The target is a ubiquitin-like domain-containing protein from bacteria, and the binder is a nanobody.

Target sequence: MENDNGKEKADKDDNKIELEFVTTGGDLTDTFPENQPLHALKRQVMQRLGLDPSQADQFTVLRDGVELDESKKLSELGLTAGTVLFIERREVVKV

Starting nanobody sequence: DVQLQASGGGSVQAGGSLRLSCVASQNVSRFFFVGWYRQVPGSQRERVALIEGDRILYAGSVEGRFTISRDNAKNSIYLQMNNLKPEDSAVYYCRAHRGRSYWGQGTQVTVSS

The two are predicted to dock like this:
């Protein structure tokens, strides 16, 4: 039986997740590939919502008030379909 | 199971004011965020105002005119809408979120020119 390869194919449809982003520039709900780091998605969402992605380091990504590790792929963050993520500017401390 | 009941909508002329109320069946302080959203037929529901912890977010089109607040003792979320414009006409929904979202049934706001 030589057929093919018994090799599994990467199934890109299984690698997508629906997320809702909340930002000062508006909100965005869409499906996103899970095989990408969160910091890249943060910049993409910021650009789509009219925020300046070059300022991405001034923004944090939160799930229910907890900052996520942006170096992780979405698949590594324990997210579920419909998860709400905030992209928020870090507040400047005032006197 | 959380239930939200929105009320306070109505018809008003441009320049008028309305106050929306949303009563929750559980203490609103337990939610990570609470907010008001609006929808016109054929469009996506859009965020109007939201309280997340100590932060308040407004849609740019309503900033300075609308004020969101909450009263934890009454399990209520409010939206004070001043200087209303025809483009504010929509069904307004309250939302409370922790892990998942709960939505009110909506209250109609109609602003005539």
């Amino acid at each position: 039986m030589e057929n093919d390869n018994g090799k599994e194919k990467a199934d890109k449809d299984d690698n997508k997740i629906e997320l809702e982003f909340v930002t000062t520039g508006g909100d965005l709900t869409d499906t996103f590939p899970e095989n990408q780091p969160l910091h890249a998605l943060k910049r993409q969402v910021m650009q789509r919502l009219g925020l300046d992605p070059s300022q991405a380091d001034q923004f944090t990504v939160l799930r229910d008030g907890v900052e996520l590790d942006e170096s992780k792929k979405l698949s590594e963050l324990g997210l579920t379909a419909g998860t709400v993520l905030f992209i928020e500017r870090r507040e400047v401390v005032k006197v | 199971d959380v239930q939200l009941q929105a009320s306070g909508g109505g018809s008003v002329q441009a320049g008028g004011s309305l106050r929306l109320s949303c009563v929750a069946s559980q203490n609103v302080s337990r939610f990570f965020f609470v907010g008001w959203y609006r929808q016109v037929p054929g469009s996506q529901r859009e965020r109007v105002a939201l309280i997340e912890g100590d932060r308040i977010l407004y849609a740019g089109s309503v900033e300075g005119r609308f004020t969101i607040s909450r009263d934890n003792a009454k399990n209520s979320i409010y939206l004070q809408m001043n200087n209303l414009k025809p483009e504010d006409s929509a069904v307004y929904y309250c939302r409370a979120h922790r892990g998942r979202s709960y939505w009110g049934q909506g209250t109609q706001v109609t602003v005539s020119s």

Nothing here was tested in the lab: the structures and the effects on binding are all a model's predictions. Numbers simply count along each chain as shown, not by an antibody scheme. Each mutant was built on the incumbent, meaning the best design so far, and replaced it only if predicted to bind better.

Model output for L50F: binding to the target strongly impaired. Leu50 sits in CDR2, where it rested against the target's Phe86. Phe50 kept that contact and added the target's Val22, so lost contacts don't explain the drop. The bulkier ring may simply have fitted poorly. The incumbent stayed.

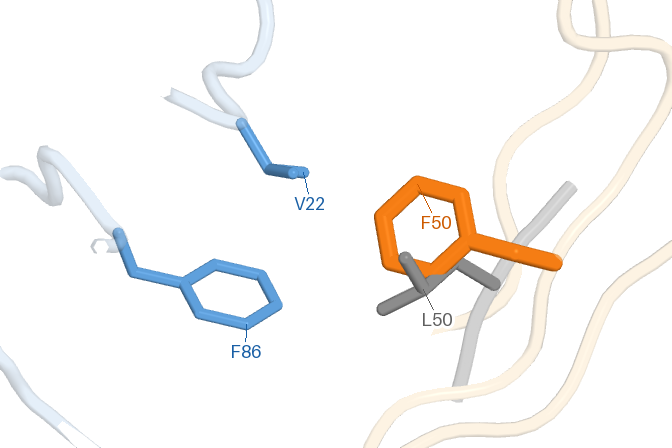
L50F in close-up, with the old side chain in gray, the new one in orange, and target residues Val22 and Phe86 in blue. The close-ups each come from a single predicted structure, whose polar contacts are dashed; only those that persist from model to model count as bonds in the text.

As far as binding the target goes, F32L was predicted to be detrimental. Phe32, in CDR1, lay against Asp64 and Gly65 in a loop of the target. Leu32 still met Asp64 but lost Gly65, perhaps because a smaller side chain covers less of that loop. Phe32 stayed.

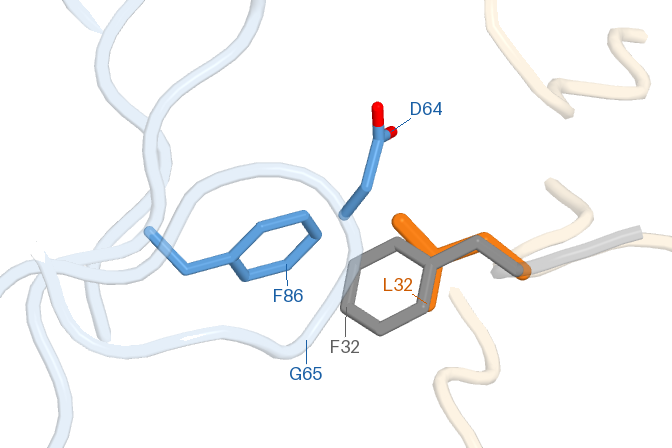
F32L in close-up, with target residues Asp64, Gly65 and Phe86.

Introduced into the incumbent, F32H/L57V/G99D produced a predicted loss in binding to the target. His32 held on to Asp64 and Gly65, and its side chain gained a hydrogen bond to the backbone of Asp64. In CDR2, Val57 still touched the target's Thr24, as Leu57 had. In CDR3, position 99 stayed at the edge of contact with Asp64, but now as an acid near an acid, which may have cost something. Elsewhere there were even gains: the binder's Phe33 reached Val22, Tyr37 hydrogen-bonded to Asp27, and Arg55 hydrogen-bonded to the backbone of Arg89. The three mutations can't be separated, and none was kept.

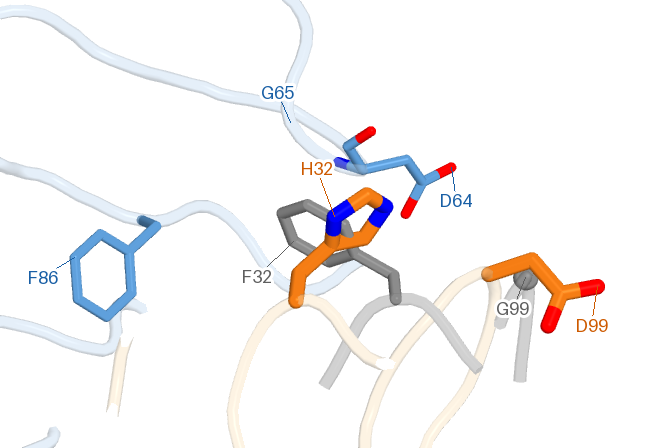
F32H and G99D in close-up, with target residues Asp64, Gly65 and Phe86.

Scored F33I/R55L/L57Y. Verdict: a large predicted loss. In the incumbent, Phe33 (CDR1) lay on the target's Val84 and Phe86, Arg55 (CDR2) formed a salt bridge with Glu88, and Leu57 touched Thr24. The model couldn't place this mutant reliably, so there are no new contacts to read and no way to say which mutation did the damage. The incumbent was unchanged.

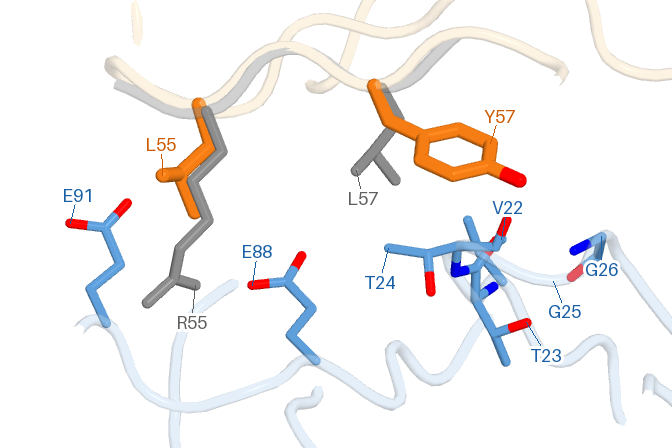
L57Y and R55L laid onto the earlier design's pose, with target residues Val22, Thr23, Thr24, Gly25, Gly26, Glu88 and Glu91.

Following L50I/E52L/G99P, this binder was expected to bind the target much less tightly. Ile50 lost Phe86 and only grazed Val22. Leu52, also in CDR2, kept the contact with Phe86 that Glu52 had made, and it removed a negative charge from near the target's Glu88. Pro99 had no lasting contact. Losing the greasy contact at position 50 may have contributed, but the mutations came as a set. All three were dropped.

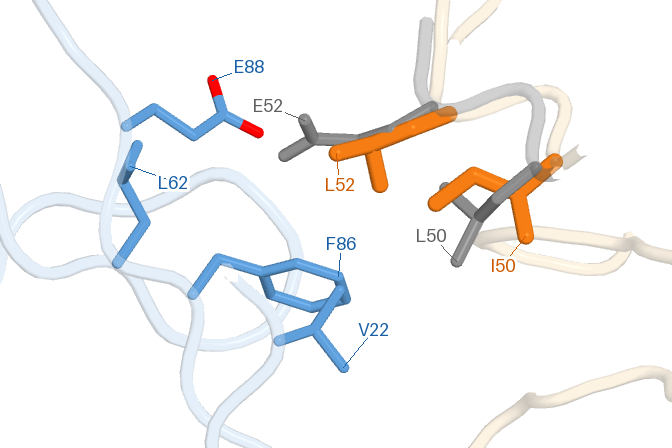
E52L and L50I in close-up, with target residues Val22, Leu62, Phe86 and Glu88.

Predicted change in binding for R55L: an increase. Arg55 had contacted Glu88 and paired with it in a salt bridge. Leu55 gave that up and lay against Phe86 instead. The likely reading is that, at this spot, a greasy contact with an aromatic residue was worth more than the charge pair. R55L was carried forward as the new incumbent.

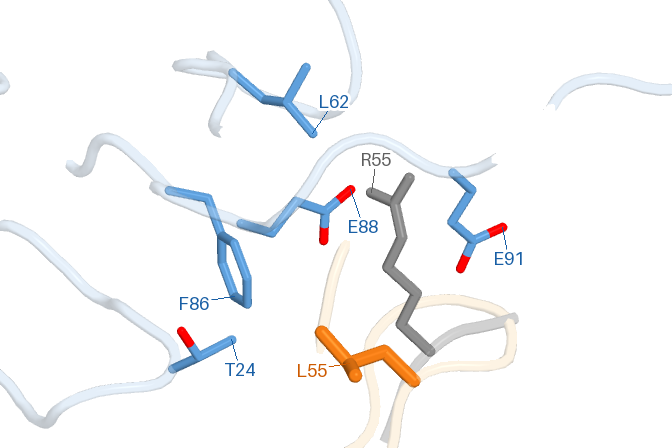
R55L in close-up, with target residues Thr24, Leu62, Phe86, Glu88 and Glu91.

Model output for E52D/L57I/R98K: binding to the target strongly impaired. Asp52 still touched Phe86 and still put a negative charge near Glu88. Ile57 kept Thr24, and Lys98 in CDR3 stayed on the fringe of Asp64, as Arg98 had. Tyr37 gained a hydrogen bond to Asp27, but Phe33 lost its contact with Phe86, which may be part of the cost. This set alone can't say which mutation was responsible. Glu52, Leu57 and Arg98 stayed.

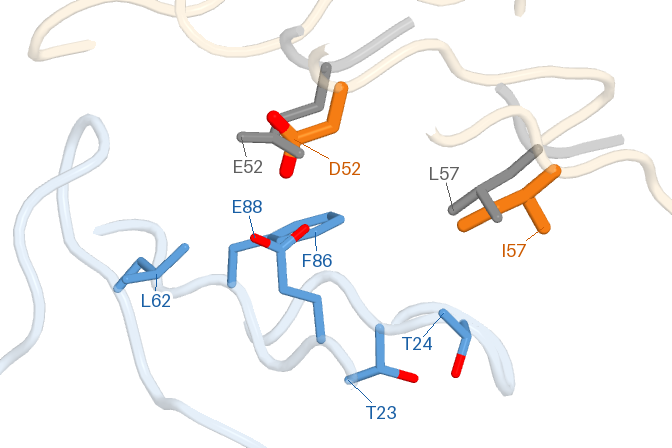
E52D and L57I in close-up, with target residues Thr23, Thr24, Leu62, Phe86 and Glu88.

As far as binding the target goes, F32V/L57P/G99A was predicted to be highly detrimental. In this incumbent, Phe32 spanned the target's Leu62, Asp64, Gly65 and Phe86, while Val32 kept only Asp64. Pro57 lost Thr24, and Ala99 lost the hydrogen bond that Gly99's backbone had made to Asp64. The smaller side chain at 32 probably left much of that surface bare, though the blame may be shared. The incumbent stood.

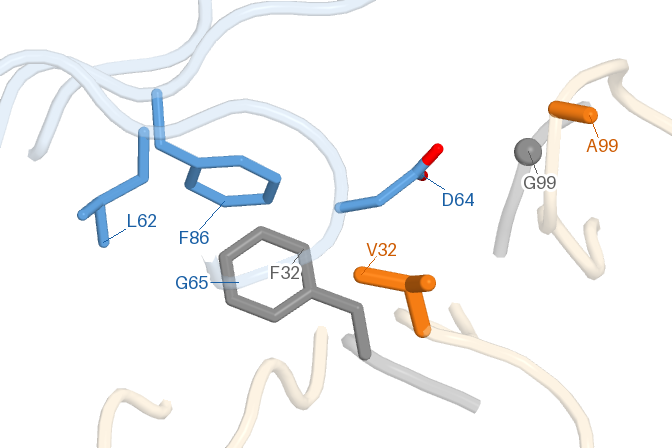
F32V and G99A in close-up, with target residues Leu62, Asp64, Gly65 and Phe86.

Introduced into the incumbent, L50F/L57F/R95N produced a large predicted loss in binding to the target. Arg95, in CDR3, had formed a salt bridge with the target's Glu20, which a neutral Asn can't do. The model gave no dependable pose, so what happened at the other two positions is unknown. None of the three was kept.

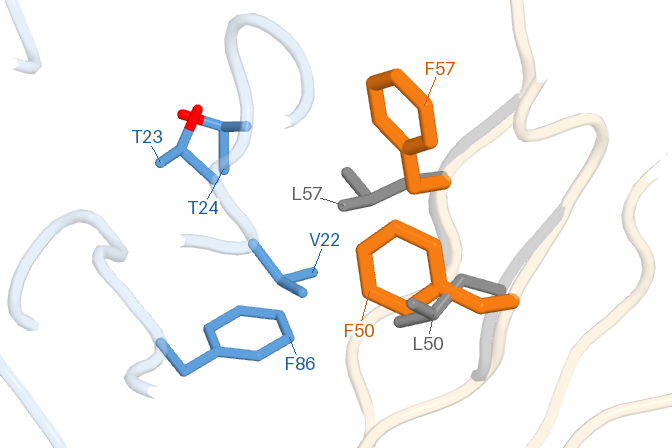
L50F and L57F laid onto the earlier design's pose, with target residues Val22, Thr23, Thr24 and Phe86.

Scored L50I. Verdict: a predicted loss. Here Ile50 did keep its contact with Phe86. What disappeared was a hydrogen bond between the binder's His97, in CDR3, and Asp64. Leu and Ile are equally greasy, so the difference may lie in side-chain shape. Leu50 stayed.

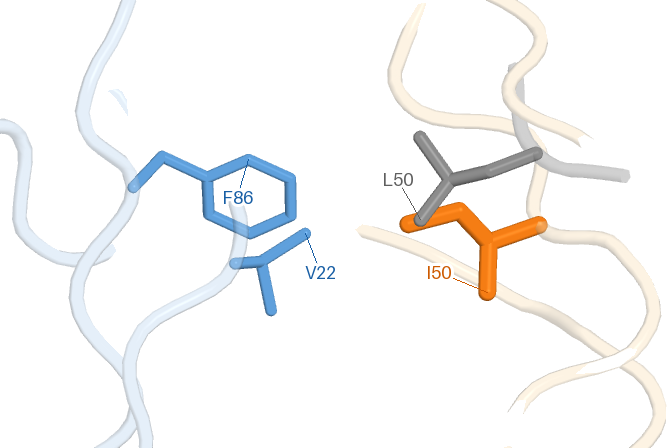
L50I in close-up, with target residues Val22 and Phe86.

Following E52D, this binder was expected to bind the target much less tightly. Asp52 kept both the contact with Phe86 and the unfavorable charge near Glu88, while Phe33 again lost Phe86. So this mutation was harmful by itself, whatever its partners added in the earlier set. Shortening the side chain without changing its charge fixed nothing. Glu52 stayed.

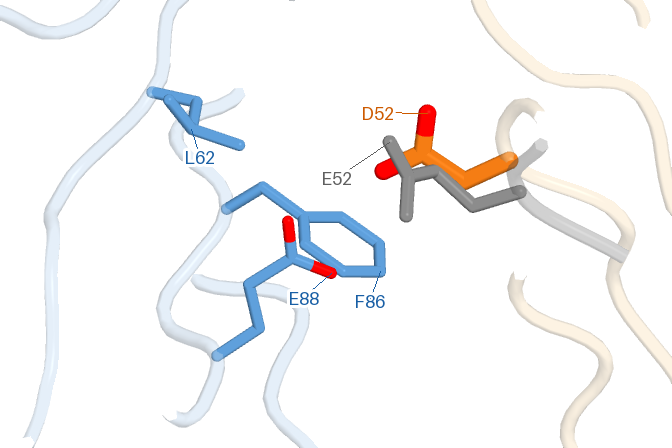
E52D in close-up, with target residues Leu62, Phe86 and Glu88.

Predicted change in binding for F32G/E52I/G99K: a large decrease. Gly32 has no side chain to cover the target, and all of Phe32's contacts went. Ile52 met Asp64 and Phe86, but Lys99 lost the backbone hydrogen bond to Asp64. Arg47's contact with Asp27, Leu57's with Thr24 and His97's hydrogen bond to Asp64 vanished too. Losing the aromatic ring is a plausible cause, not an isolated one. The mutant was dropped.

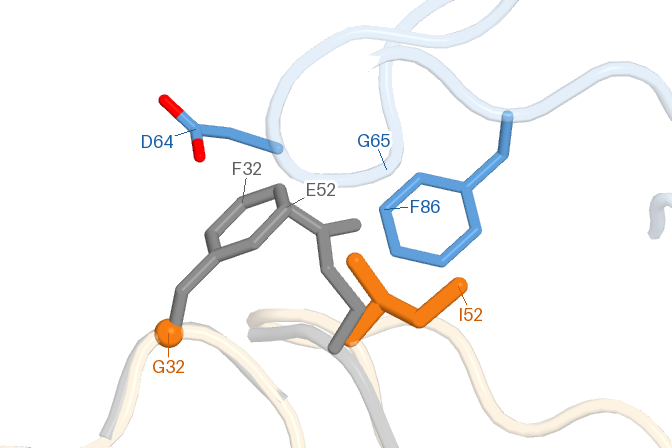
E52I and F32G, with the old binder laid onto the new pose, and target residues Asp64, Gly65 and Phe86.

Model output for F32P/L50I/R95A: binding to the target strongly impaired. Ala95 can't pair with Glu20, and Pro32 lacks the aromatic ring of Phe32. Again the pose was too uncertain to read, so those are only candidate reasons. L50I alone had cost less than this set did. The incumbent stayed.

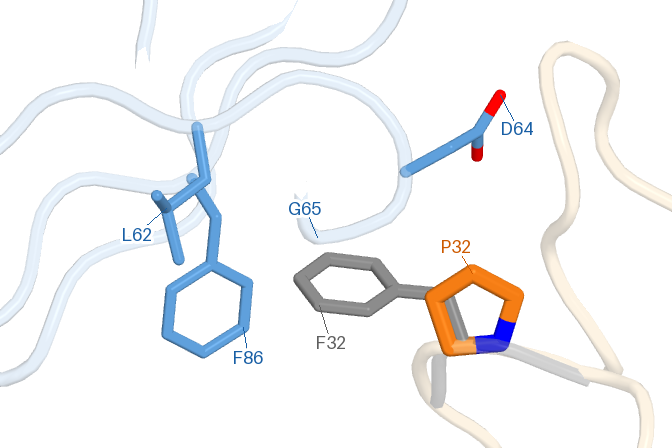
F32P laid onto the earlier design's pose, with target residues Leu62, Asp64, Gly65 and Phe86.

As far as binding the target goes, E52R/L57I/G99L was predicted to be beneficial. Arg52 kept Phe86 and formed a salt bridge with Glu88, turning a like-charge clash into an attraction, which probably helped. Ile57 still touched Thr24, and Leu99's backbone kept the hydrogen bond to Asp64. Phe33 also gained Val22, and Tyr37 a hydrogen bond to Asp27. The set doesn't show how much each mutation gave. All three were carried forward in the new incumbent.

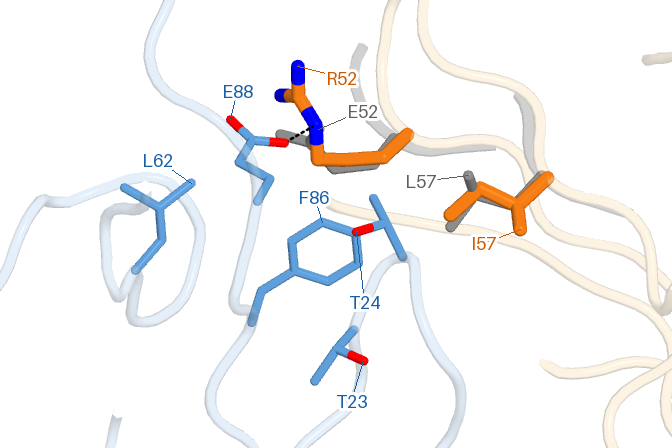
E52R and L57I in close-up, with target residues Thr23, Thr24, Leu62, Phe86 and Glu88.

Introduced into the incumbent, R52L produced a large predicted loss in binding to the target. Leu52 kept Phe86 but lost Glu88 and the salt bridge, as an uncharged side chain must. Phe32's contact with Leu62, Phe33's with Val22 and Tyr37's hydrogen bond to Asp27 went as well. Arg52 stayed.

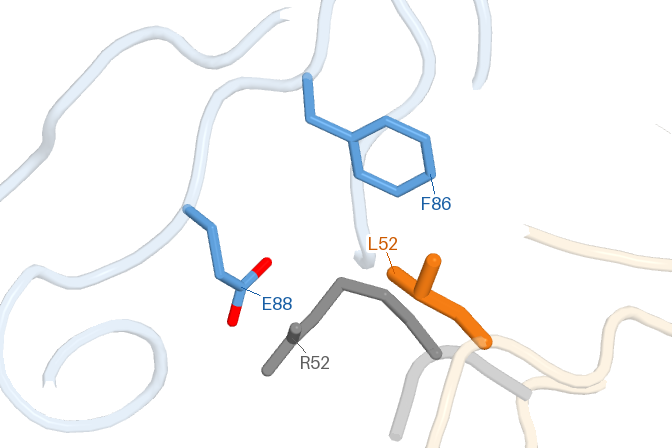
R52L in close-up, with target residues Phe86 and Glu88.

Scored L50Y. Verdict: a large predicted loss. Tyr50 swapped Phe86 for Val22. Phe32 lost Leu62, Phe33 lost Val22, and Arg47 lost its contact with Gly26. A larger, more polar side chain seems a poor match for this greasy spot. Leu50 stayed.

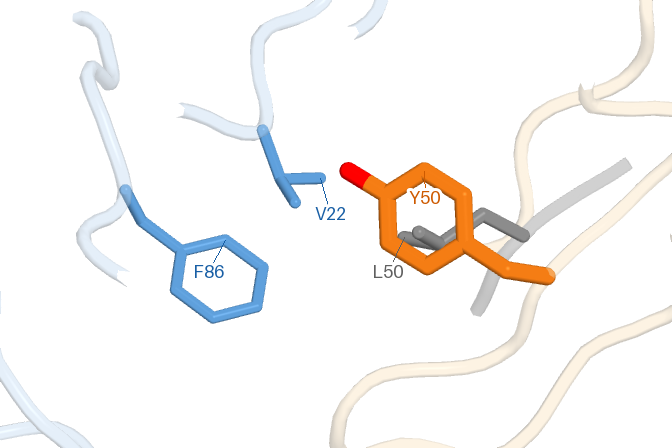
L50Y in close-up, with target residues Val22 and Phe86.

Following F32W, this binder was expected to bind the target less tightly. Trp32 kept every contact of Phe32 and added the target's Arg63. Even so, Phe33 lost Val22, Tyr37 lost its hydrogen bond to Asp27, and Arg47 lost Gly26. The extra bulk may have disturbed the neighbors. Phe32 stayed.

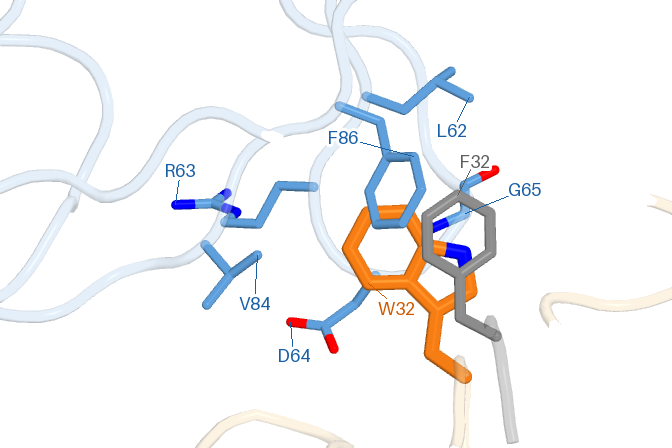
F32W in close-up, with target residues Leu62, Arg63, Asp64, Gly65, Val84 and Phe86.

Predicted change in binding for S101Y: a large decrease. Ser101, in CDR3, had only brushed Val84, and Tyr101 made a fuller contact there. Meanwhile Arg47 lost Gly26, and Arg52 lost its packing against Glu88. The large ring may have cost more nearby than it gained. Ser101 stayed.

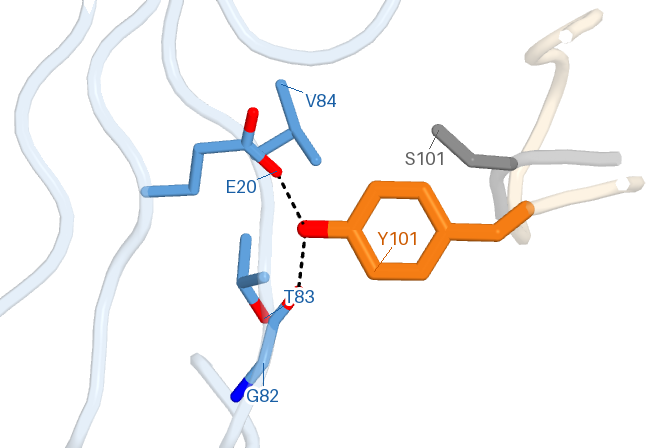
S101Y in close-up, with target residues Glu20, Gly82, Thr83 and Val84.

Model output for I57L/L99G/S101N: binding to the target strongly impaired. Leu57 kept Thr24, Gly99 kept its backbone hydrogen bond to Asp64, and Asn101 stayed at the margin, near Gly82 and Val84. The losses were elsewhere: Phe32 from Leu62, Phe33 from Val22, and Tyr37's hydrogen bond to Asp27. The direct contacts don't explain so large a drop, and the mutations weren't separated. The incumbent stayed.

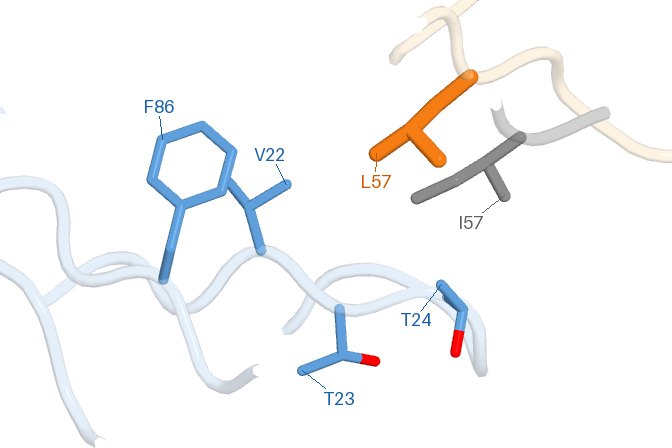
I57L in close-up, with target residues Val22, Thr23, Thr24 and Phe86.

That leaves the E52R/L57I/G99L mutant, which also carries R55L, as the best design overall, predicted to bind better than the starting nanobody.

Best design sequence: DVQLQASGGGSVQAGGSLRLSCVASQNVSRFFFVGWYRQVPGSQRERVALIRGDLIIYAGSVEGRFTISRDNAKNSIYLQMNNLKPEDSAVYYCRAHRLRSYWGQGTQVTVSS

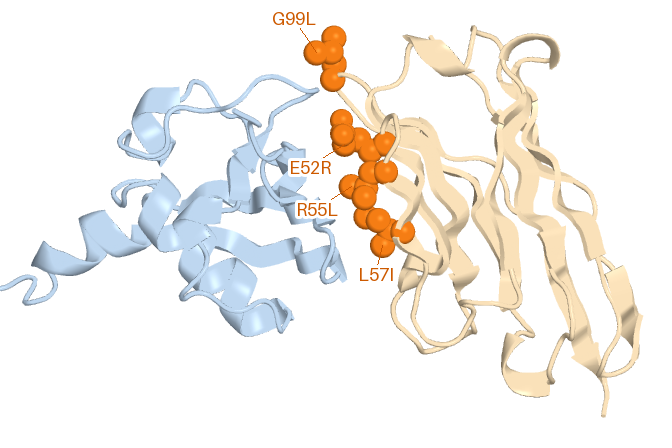
The whole final complex, with the target in pale blue, the binder in pale orange, and side chains that differ from the start as orange spheres.

So what does this target want from a binder? The predictions favor a greasy, aromatic center ringed by matched charges. Position 32 wants Phe: every replacement tried came with a loss, and Leu and Trp did so alone. Position 50 wants Leu, since Ile, Phe and Tyr each lost on their own. Leu at 55 suits Phe86 better than Arg did. Position 52 favors Arg, facing Glu88. Asp was harmful there in place of Glu, as was Leu in place of Arg, so removing the negative charge isn't enough.

Other lessons are softer. Arg95 is probably worth keeping for Glu20, but it was changed only alongside other residues. The same goes for Phe33, which lies against Val84 and Phe86. Arg47, which pairs with Asp27, and His97, near Asp64 and Val84, were never changed, so their value is inferred from contacts alone. At 57, a greasy side chain keeps Thr24 in reach, but the choice between Ile and Leu was never isolated. Position 99 is also unsettled, though Leu was part of the best set.

What to avoid: acids facing Glu88, extra bulk at 50 or 101, and anything smaller than Phe at 32. Don't judge a mutation by its own contacts alone, either: several losing mutants kept theirs while neighboring residues lost hold.